# Holding a carrier protein along its helix and its acidic edge

## The surface under the binder

The target is a phosphopantetheine-binding protein from Lentzea, and the sequence below may be one domain of it. Members of this family carry their cargo on a phosphopantetheine arm attached to a conserved serine.

Target sequence: MATTEWLPEFETVVRRHLPLLDANTPITPDLALADHGLNSLAMIRLLVDIEDGFGVEFPDDVLAASAFRTAGALWTVLNQVLAA

The binder covers a surface with two characters. One part is a helical stretch from Ser40 to Asp52, where Leu41, Ile44, Leu47 and Val48 offer greasy side chains and Arg45 adds a positive charge. The other is a loop and the helix starts around it, where acidic Glu51, Glu57 and Asp60 lie near the small hydrophobic patch of Leu63, Ala64 and Ala65.

Starting binder, a 93-residue minibinder: SLFDFYDVRAIPLSEEENNLLLFGIVKAKKTGEKVLFTIEKVGDKVELFYDEGTSKEDVLLALELVREVVKGNPRLKQVVEEAIEIIKERIAQ

Predicted complex (target, then binder):
């Protein structure tokens, strides 16, 4: 329970933007997104899809390239915005 | 105007360098189609990215809109102007 804390919707959205990630490979919190195809255009598409899918808008002060380094980092930022 | 929506953001790629990611989303009024682009600046190098299916002329129009949006920020204005020159060169070929 506590080890797999992100919503299924989050994983679905993230996987859609990782074209180099095999469909059978699980997304773990430490998965390096750039290693699986998250370039700058994919990063912004992912940002837009998350904002639309979760009905949020990320504040400019939480957006940095480091937030997109791993799936866990991105979930942490999203979860903070959802809790606000 | 041909567009009824835009979202322009600049994201630092590192804290200490002149490295940034600028992106824009511009939505056409009549079709609802979006023009999505990114501009990466790493040191002196600027690169422009957009979807393969987007016409280069639409990217140019979107960049020209974004240039007006960011004109009060000389740094962002310069980055966008470099991207405009890139797309103009691609159109000319």
């Amino acid at each position: 329970m506590a080890t797999t804390e992100w919503l299924p919707e989050f994983e679905t959205v993230v996987r859609r933007h990782l074209p180099l990630l095999d469909a059978n490979t699980p997304i773990t919190p430490d998965l390096a997104l750039a290693d699986h195809g998250l370039n700058s255009l994919a990063m912004i598409r992912l940002l837009v899809d998350i904002e639309d899918g979760f009905g949020v808008e990320f504040p400019d002060d939480v957006l940095a390239a480091s937030a997109f380094r791993t799936a866990g980092a991105l979930w942490t930022v999203l979860n903070q915005v959802l809790a606000a | 105007s041909l567009f009824d929506f835009y979202d322009v953001r600049a994201i630092p790629l590192s804290e200490e360098e002149n490295n940034l990611l600028l992106f824009g989303i511009v939505k056409a009024k009549k079709t609802g189609e979006k023009v999505l682009f990114t501009i990466e600046k790493v040191g002196d190098k600027v690169e422009l990215f957009y979807d393969e299916g987007t016409s280069k002329e639409d990217v140019l129009l979107a960049l020209e809109l974004v240039r007006e949006v960011v004109k009060g920020n000389p740094r962002l204005k310069q980055v966008v102007e470099e991207a405009i020159e890139i797309i103009k060169e691609r159109i000319a070929q």

In the starting model, the binder's Arg9 paired with the target's Glu51 and lay against Leu63, which Ile11 also touched, along with Ala64. Phe23 and Leu36 covered the helix around Ile44. Thr38 and Glu40 hydrogen-bonded to Ser40, and Asp51 formed a salt bridge with Arg45. The binder's Asp7 sat uncomfortably close to Glu51, acid near acid.

Structures and outcomes alike are computed predictions; none of them was measured in an assay. Each round altered the working design, and its mutations were kept only if the modelled interface improved.

## Arg9 and the helix-facing strands

Round 1 combined R9T + L36W, and the modelled interface deteriorated. Arg9 had bridged the target's Glu51, while Leu36 had packed against Leu41, Ile44 and Arg45. The new model gave no trustworthy placement, so the replacement contacts are unknown. Threonine has no charge to offer Glu51, which may have contributed, but the effect of the tryptophan cannot be separated. The starting binder remained the working design.

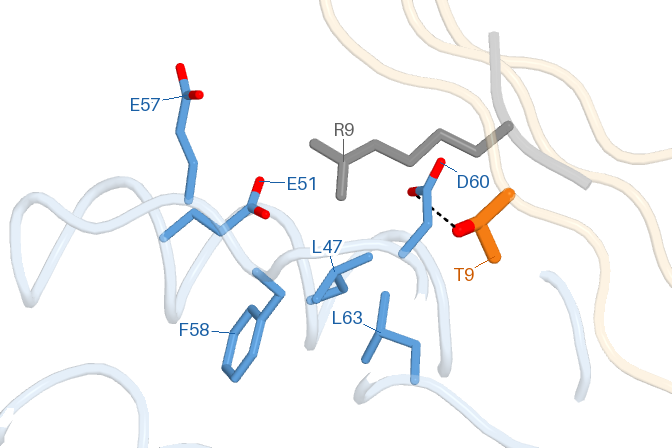
R9T on the binder, with the old side chain in gray, the new one in orange and target residues including Glu51, Asp60 and Leu63 in blue. In every panel, a dashed line is a polar contact in that particular model; a bond that most other predictions lack is treated as absent in the text.

Round 2 brought R9P + L36R + F49L to the same starting binder. Again the modelled interface deteriorated, without a reliable pose. Proline removed the charge facing Glu51, and arginine put a charge where Leu36 had met the target's Leu41 and Ile44. Phe49 had made only light contact with Ser40 and Leu41. A plausible inference is that charge and greasy cover were both misplaced, though the three changes were never separated. None was kept.

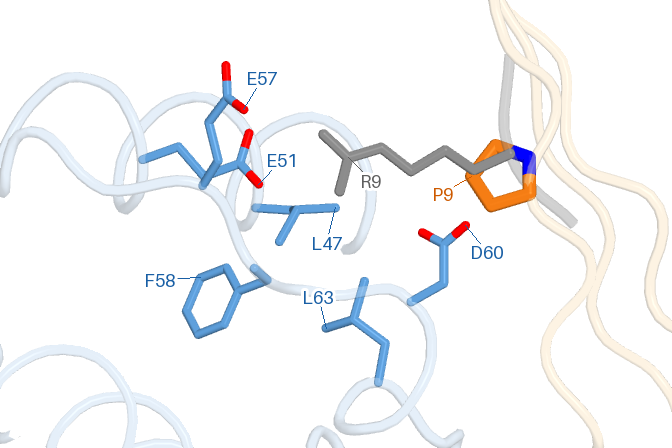
R9P on the binder, shown with the target's Glu51, Phe58, Asp60 and Leu63.

In round 3, R9N + I25D were introduced together, and the modelled interface deteriorated once more. Asparagine is polar but neutral, so it could not replace Arg9's salt bridge with Glu51. Ile25 had lightly touched the target's Val48, a neighbor that gives an aspartate's charge nothing to pair with. Those mismatches may explain the result, but the binder's position was too uncertain to show it. The starting binder stayed in place.

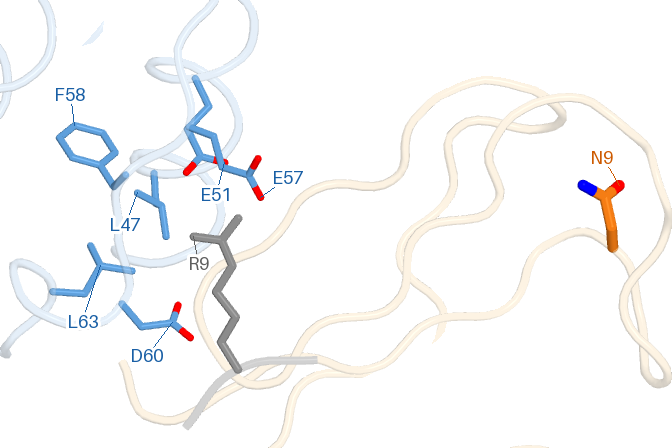
R9N laid onto the earlier design's pose, beside the target's Glu51, Glu57, Asp60 and Leu63.

## The Ile44–Leu47 patch and Arg45

Round 4 paired F23Y + D51S, and the modelled interface improved. Tyr23 kept Phe23's packing on the target's Ile44 and Leu47. Ser51 exchanged Asp51's salt bridge with Arg45 for a hydrogen bond, while Pro12 gained contact with Ala64 and Leu36 lost Arg45. The contacts do not show which change helped, or why. Both mutations entered the working design.

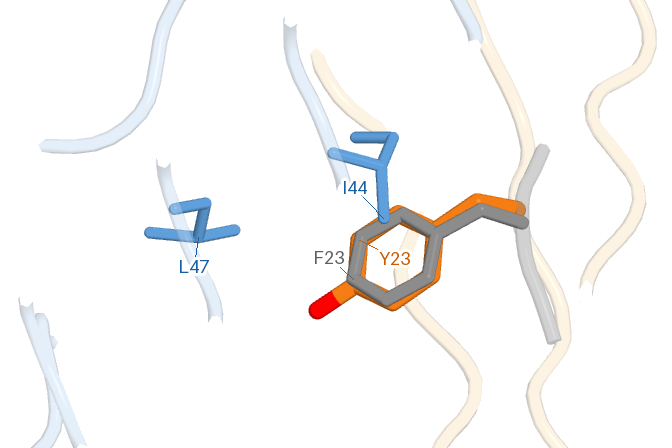
F23Y on the binder, facing the target's Ile44 and Leu47.

## The acidic edge

By now Arg9 formed salt bridges with both Glu51 and Asp60, hydrogen-bonded to the backbone of Phe58 and packed on Leu63. Round 5 tested R9D + P12L + E40K, and the modelled interface deteriorated sharply. Asp9 placed a negative charge before acidic residues, so repulsion is a likely part of the loss. Pro12 had packed on Ala64 and shared a backbone hydrogen bond with Ala65; Glu40 had held Ser40. No dependable pose showed what became of those contacts, and the round 4 design was retained.

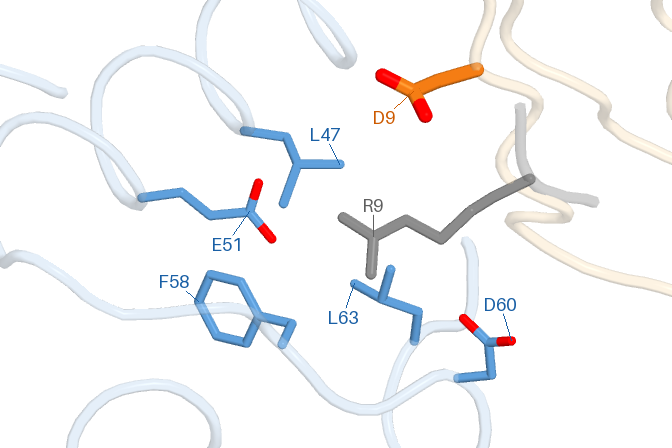
R9D laid onto the earlier design's pose, near the target's Glu51, Phe58, Asp60 and Leu63.

Round 6 changed three contact positions with R9W + I11L + L21K, and the modelled interface deteriorated by a wide margin. Tryptophan is large but uncharged, so it could not renew Arg9's salt bridges. Ile11 had packed on the target's Leu63 and Ala64, and Leu21 on Ser40. The loss of positive charge at position 9 is a reasonable suspect, but the uncertain model leaves the three effects entangled. All were dropped.

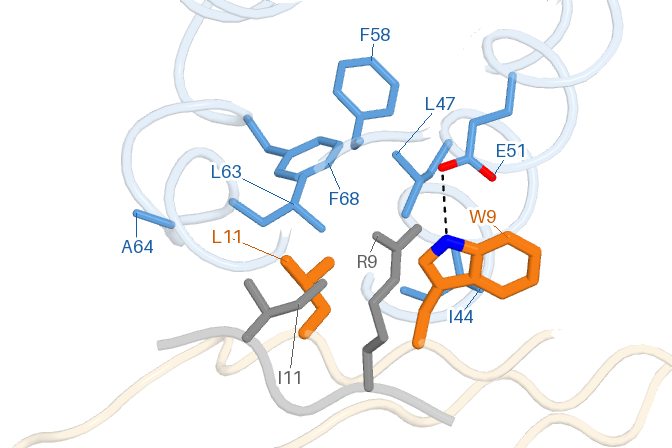
R9W and I11L on the binder, with the target's Glu51, Phe58, Leu63 and Ala64.

For round 7, the mutations were R9K + L13F + F49H. The modelled interface deteriorated greatly, even though lysine preserved the positive charge. Leu13 had only grazed the target's Ala65, whereas Phe49 now packed on Leu41. Histidine is more polar than phenylalanine and may suit that leucine less well, but no firm pose was available to test the idea. The working design was unchanged.

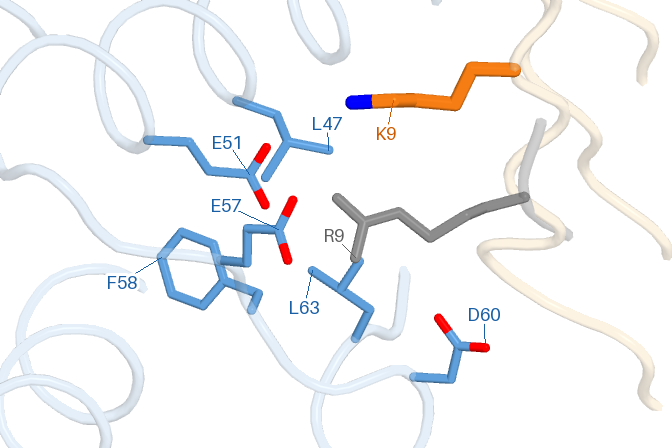
R9K laid onto the earlier design's pose, facing the target's Glu51, Glu57, Asp60 and Leu63.

## The Asp52 corner

Round 8 made a single mutation, K34R, and the modelled interface held level. Lys34 had made no steady contact; Arg34 packed on the target's Val48 and formed a salt bridge with Asp52. Arg9 also gained Glu57, and Leu13 reached Leu63. Against this, Arg9 lost its packing on Leu63 and Ile11 lost Ala64. These exchanges may have offset one another. Lysine stayed in the working design.

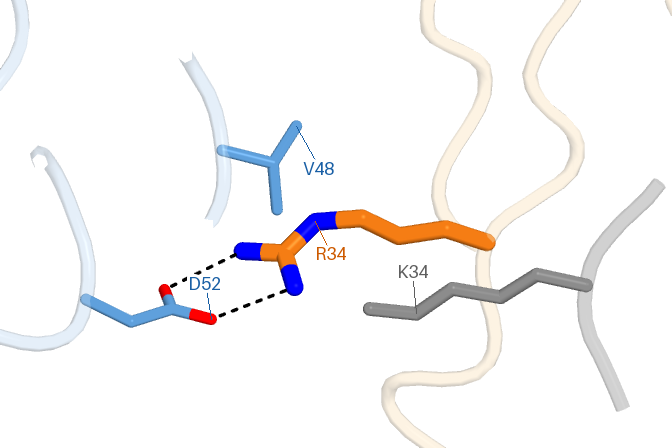
K34R on the binder, beside the target's Val48 and Asp52.

## The Ser40 end

In round 9, L21T + F37A reduced the size of two side chains, and the modelled interface deteriorated. Leu21 had packed on the target's Ser40, but Thr21 made no steady contact. Phe37's light touch on Leu41 became an equally light touch by Ala37 on Ile44. Arg9 gained a salt bridge with Glu57, which evidently did not compensate. Lost hydrophobic bulk may be the reason, without showing which position mattered more. Neither mutation was kept.

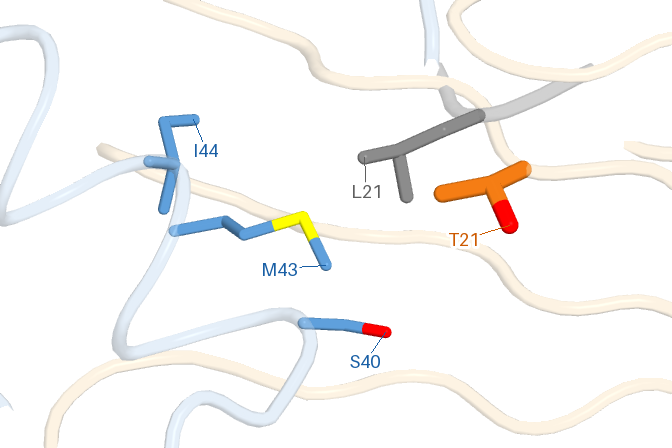
L21T on the binder, close to the target's Ser40, Met43 and Ile44.

Round 10 joined R9S + E40L, with a large deterioration in the modelled interface. Serine is short and neutral, so it could not carry Arg9's salt bridges to Glu51 and Asp60. Leucine could not supply the side-chain hydrogen bond that Glu40 had given Ser40. Those two deficits probably contributed, though the placement was too doubtful to trace them. The working design kept Arg9 and Glu40.

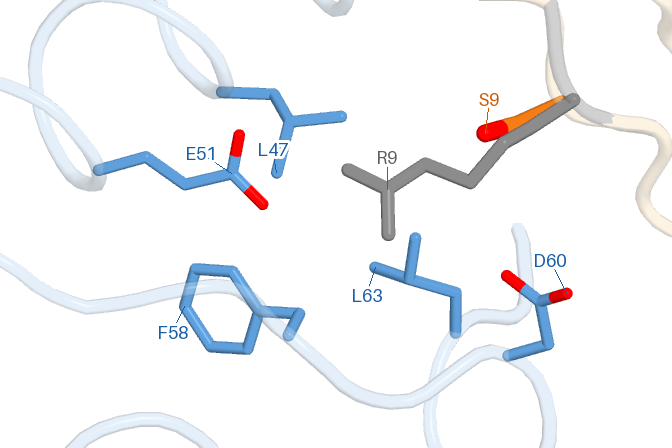
R9S laid onto the earlier design's pose, with the target's Glu51, Phe58, Asp60 and Leu63.

## The Leu63–Ala65 patch

With I11F + Y50I in round 11, the modelled interface deteriorated severely. Ile11 had fitted against the target's Leu63 and Ala64, while Tyr50 had only brushed Leu41. Phenylalanine is larger than isoleucine and may have crowded the small patch, but the pose was not secure enough to confirm this, and Y50I remains a possible contributor. Both positions kept their former residues.

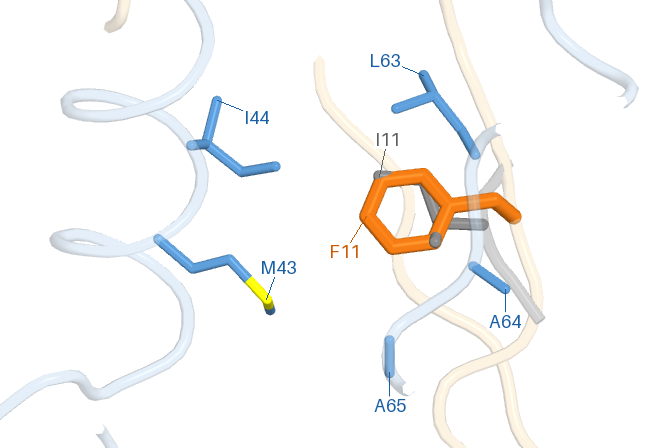
I11F on the binder, near the target's Leu63, Ala64 and Ala65.

Round 12 used R9K + E40D, two changes that preserved charge, and the modelled interface deteriorated. Lys9 kept the hydrogen bond to Phe58's backbone but lost the salt bridges to Glu51 and Asp60. Asp40, shorter than glutamate, only skimmed Ser40. The binder also shifted, bringing Leu13 onto Ala64 and Phe68 while Ile11 and Pro12 left Ala64. Matching charge alone was apparently insufficient. Arg9 and Glu40 stayed.

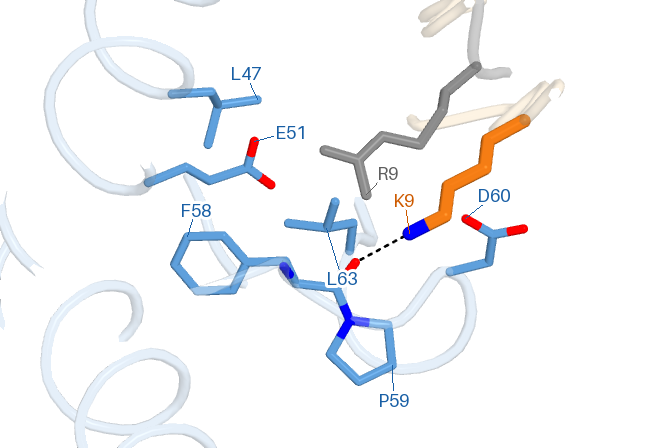
R9K on the binder, alongside the target's Glu51, Phe58, Asp60 and Leu63.

Round 13 combined R9I + P12W, and the modelled interface deteriorated heavily. Isoleucine could pack but not pair with the target's acids. Tryptophan replaced the proline that had rested on Ala64 and bonded through its backbone to Ala65. The missing charge at position 9 is a likely factor, yet the model was too unsure to apportion the loss. Neither mutation advanced.

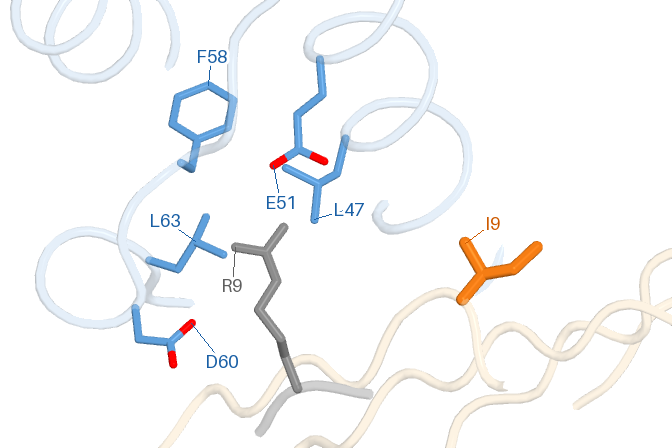
R9I laid onto the earlier design's pose, facing the target's Glu51, Asp60 and Leu63.

In round 14, I11M + Y50F caused the modelled interface to deteriorate. Met11 still packed on the target's Leu63 and Ala64, and Phe50 still touched Leu41 only lightly. Elsewhere, Glu33 gained a salt bridge with Arg45, while Arg9 lost Leu63 and Tyr23 lost Leu47. Those two losses may have outweighed the gain, but the contacts give no firm explanation. The working design was left as it was.

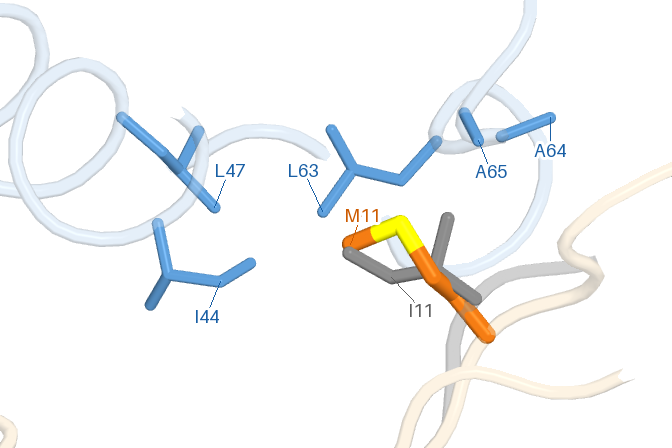
I11M on the binder, with the target's Leu47, Leu63, Ala64 and Ala65.

## Across the helix to Leu41

Round 15 introduced L21T + L36M, and the modelled interface deteriorated. Thr21 lost Leu21's packing on the target's Ser40. Met36 kept Ile44 but exchanged Leu41 for Val48 as the binder shifted. Tyr23 gained a hydrogen bond to Ser40's backbone and packing on Met43, while Ile11 lost Ala64. Reduced greasy contact at position 21 may have contributed; the methionine's share is unclear. Both leucines were retained.

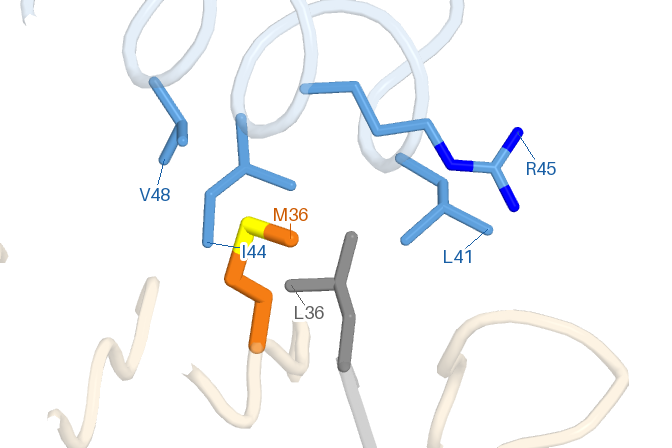
L36M on the binder, against the target's Leu41, Ile44, Arg45 and Val48.

Round 16 changed one residue, F49T, and the modelled interface deteriorated dramatically. Thr49 still packed on Leu41, but Glu40 lost its hold on Ser40 and Pro12 lost Ala64. Threonine is smaller and lacks phenylalanine's aromatic ring, so weaker support around this position is a possible cause. Here the penalty belonged to the single mutation. Phe49 remained.

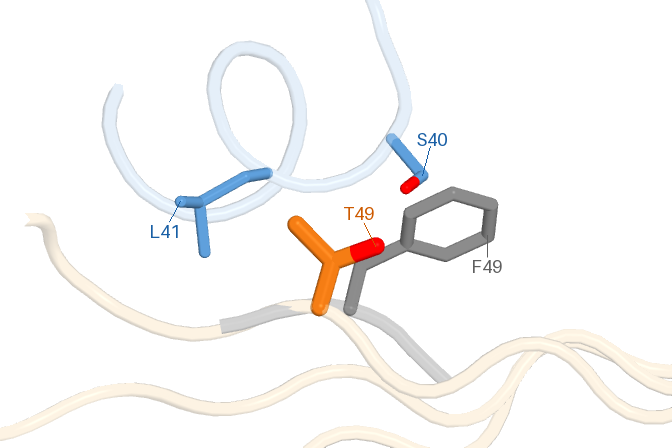
F49T on the binder, beside the target's Ser40 and Leu41.

Round 17 tried L13A + E40Q, and the modelled interface deteriorated. Ala13 made only glancing contact with the target's Leu63 and Ala64. Gln40 lost steady contact with Ser40, although glutamine can hydrogen-bond. Arg9 gained Glu57 but lost its packing on Leu63. The smaller side chain at 13 and the lost anchor at 40 may both have counted. Neither change was carried forward.

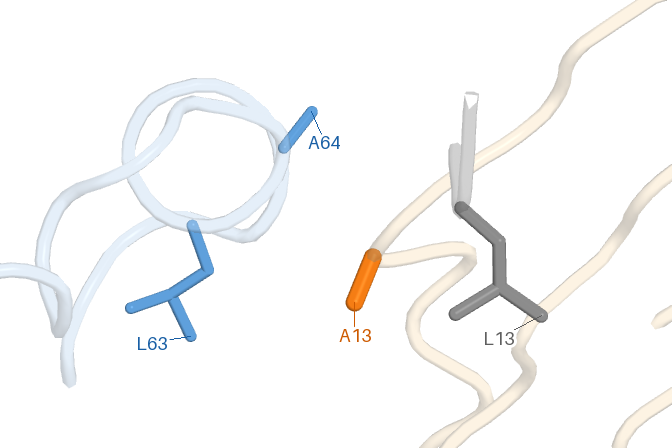
L13A with the old binder laid onto the new pose, near the target's Leu63 and Ala64.

## From Ala65 to Phe68

Round 18 combined L13I + S51D + V69K, and the modelled interface improved. Ile13 packed on the target's Leu63, Ala65 and Phe68 and made a backbone hydrogen bond with Ala65, where Leu13 had barely reached. Asp51 restored the salt bridge with Arg45. Arg9 also paired with Glu57, while Lys69, like Val69, had no steady target contact. Added hydrophobic and charged contacts may explain the gain, but it cannot be assigned to one mutation. All three joined the working design.

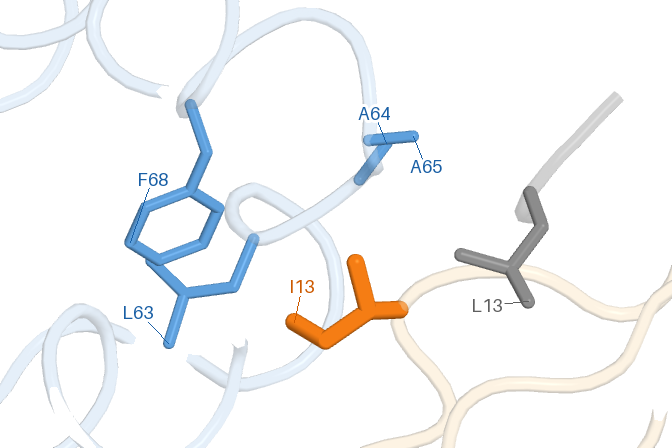
L13I with the old binder laid onto the new pose, facing the target's Leu63, Ala64, Ala65 and Phe68.

Round 19 made one mutation, Y23F, and the modelled interface improved greatly. Tyr23 had packed on the target's Ile44 and Phe68; Phe23 covered those residues plus Met43 and Leu47. Leu21 also gained Ser40 and Met43. Removing tyrosine's polar hydroxyl probably suited this greasy setting. Phe23 was kept.

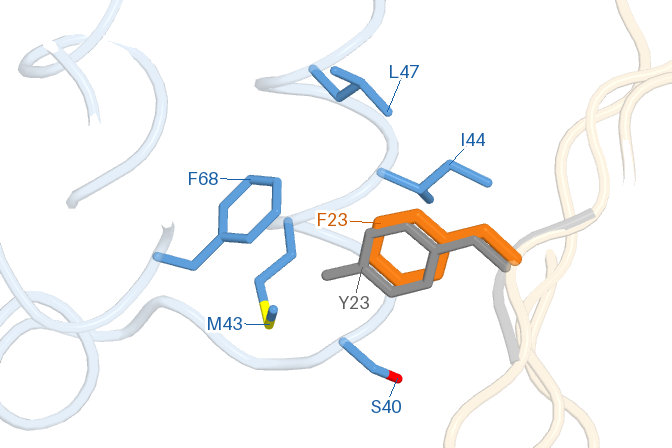
Y23F on the binder, among the target's Met43, Ile44, Leu47 and Phe68.

## The assembled interface

The round 19 binder was the best overall, predicted to be far better than the start. Positions 23 and 51 had returned to their original residues, leaving only L13I and V69K as net differences.

Final binder: SLFDFYDVRAIPISEEENNLLLFGIVKAKKTGEKVLFTIEKVGDKVELFYDEGTSKEDVLLALELVREKVKGNPRLKQVVEEAIEIIKERIAQ

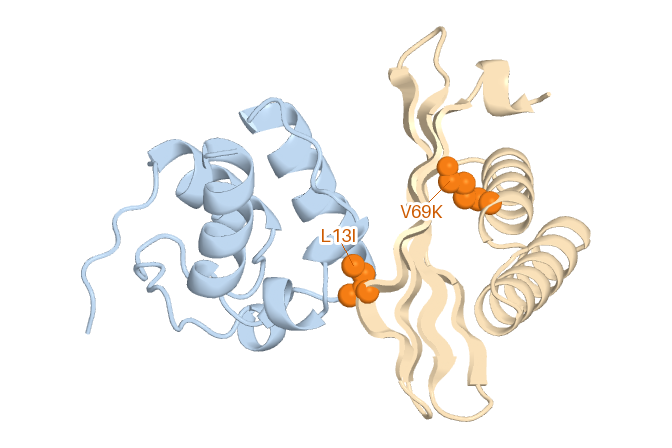
The whole final complex, with the target in pale blue, the binder in pale orange and the side chains that differ from the start as orange spheres.

## What this target wants from a binder

The predictions favor arginine at binder position 9, facing Glu51, Glu57 and Asp60. Every replacement tried there, including lysine, accompanied a loss, though always alongside another mutation. Acidic residues are especially poor matches for that edge.

Along the helix, the predictions favor hydrophobic side chains at positions 21, 23, 25 and 36. Phenylalanine at 23 has the clearest support, because its last change was tested alone. Phe49 also deserves protection: threonine there was costly by itself despite keeping contact with Leu41.

Near Leu63, Ala64 and Ala65, isoleucine at 11 and 13 is favored, although the benefit at 13 arrived in company. Glutamate at 40 suits Ser40 in these models; shortening it, neutralizing it or reversing its charge coincided with losses, never in isolation. Aspartate at 51 can pair with Arg45, but serine was also tolerated in an improved combination. At 34, lysine and arginine appeared interchangeable when tested. The broad preference is for positive charge at the acidic edge, snug hydrophobic cover along the helix, and caution about trading either for a new contact elsewhere.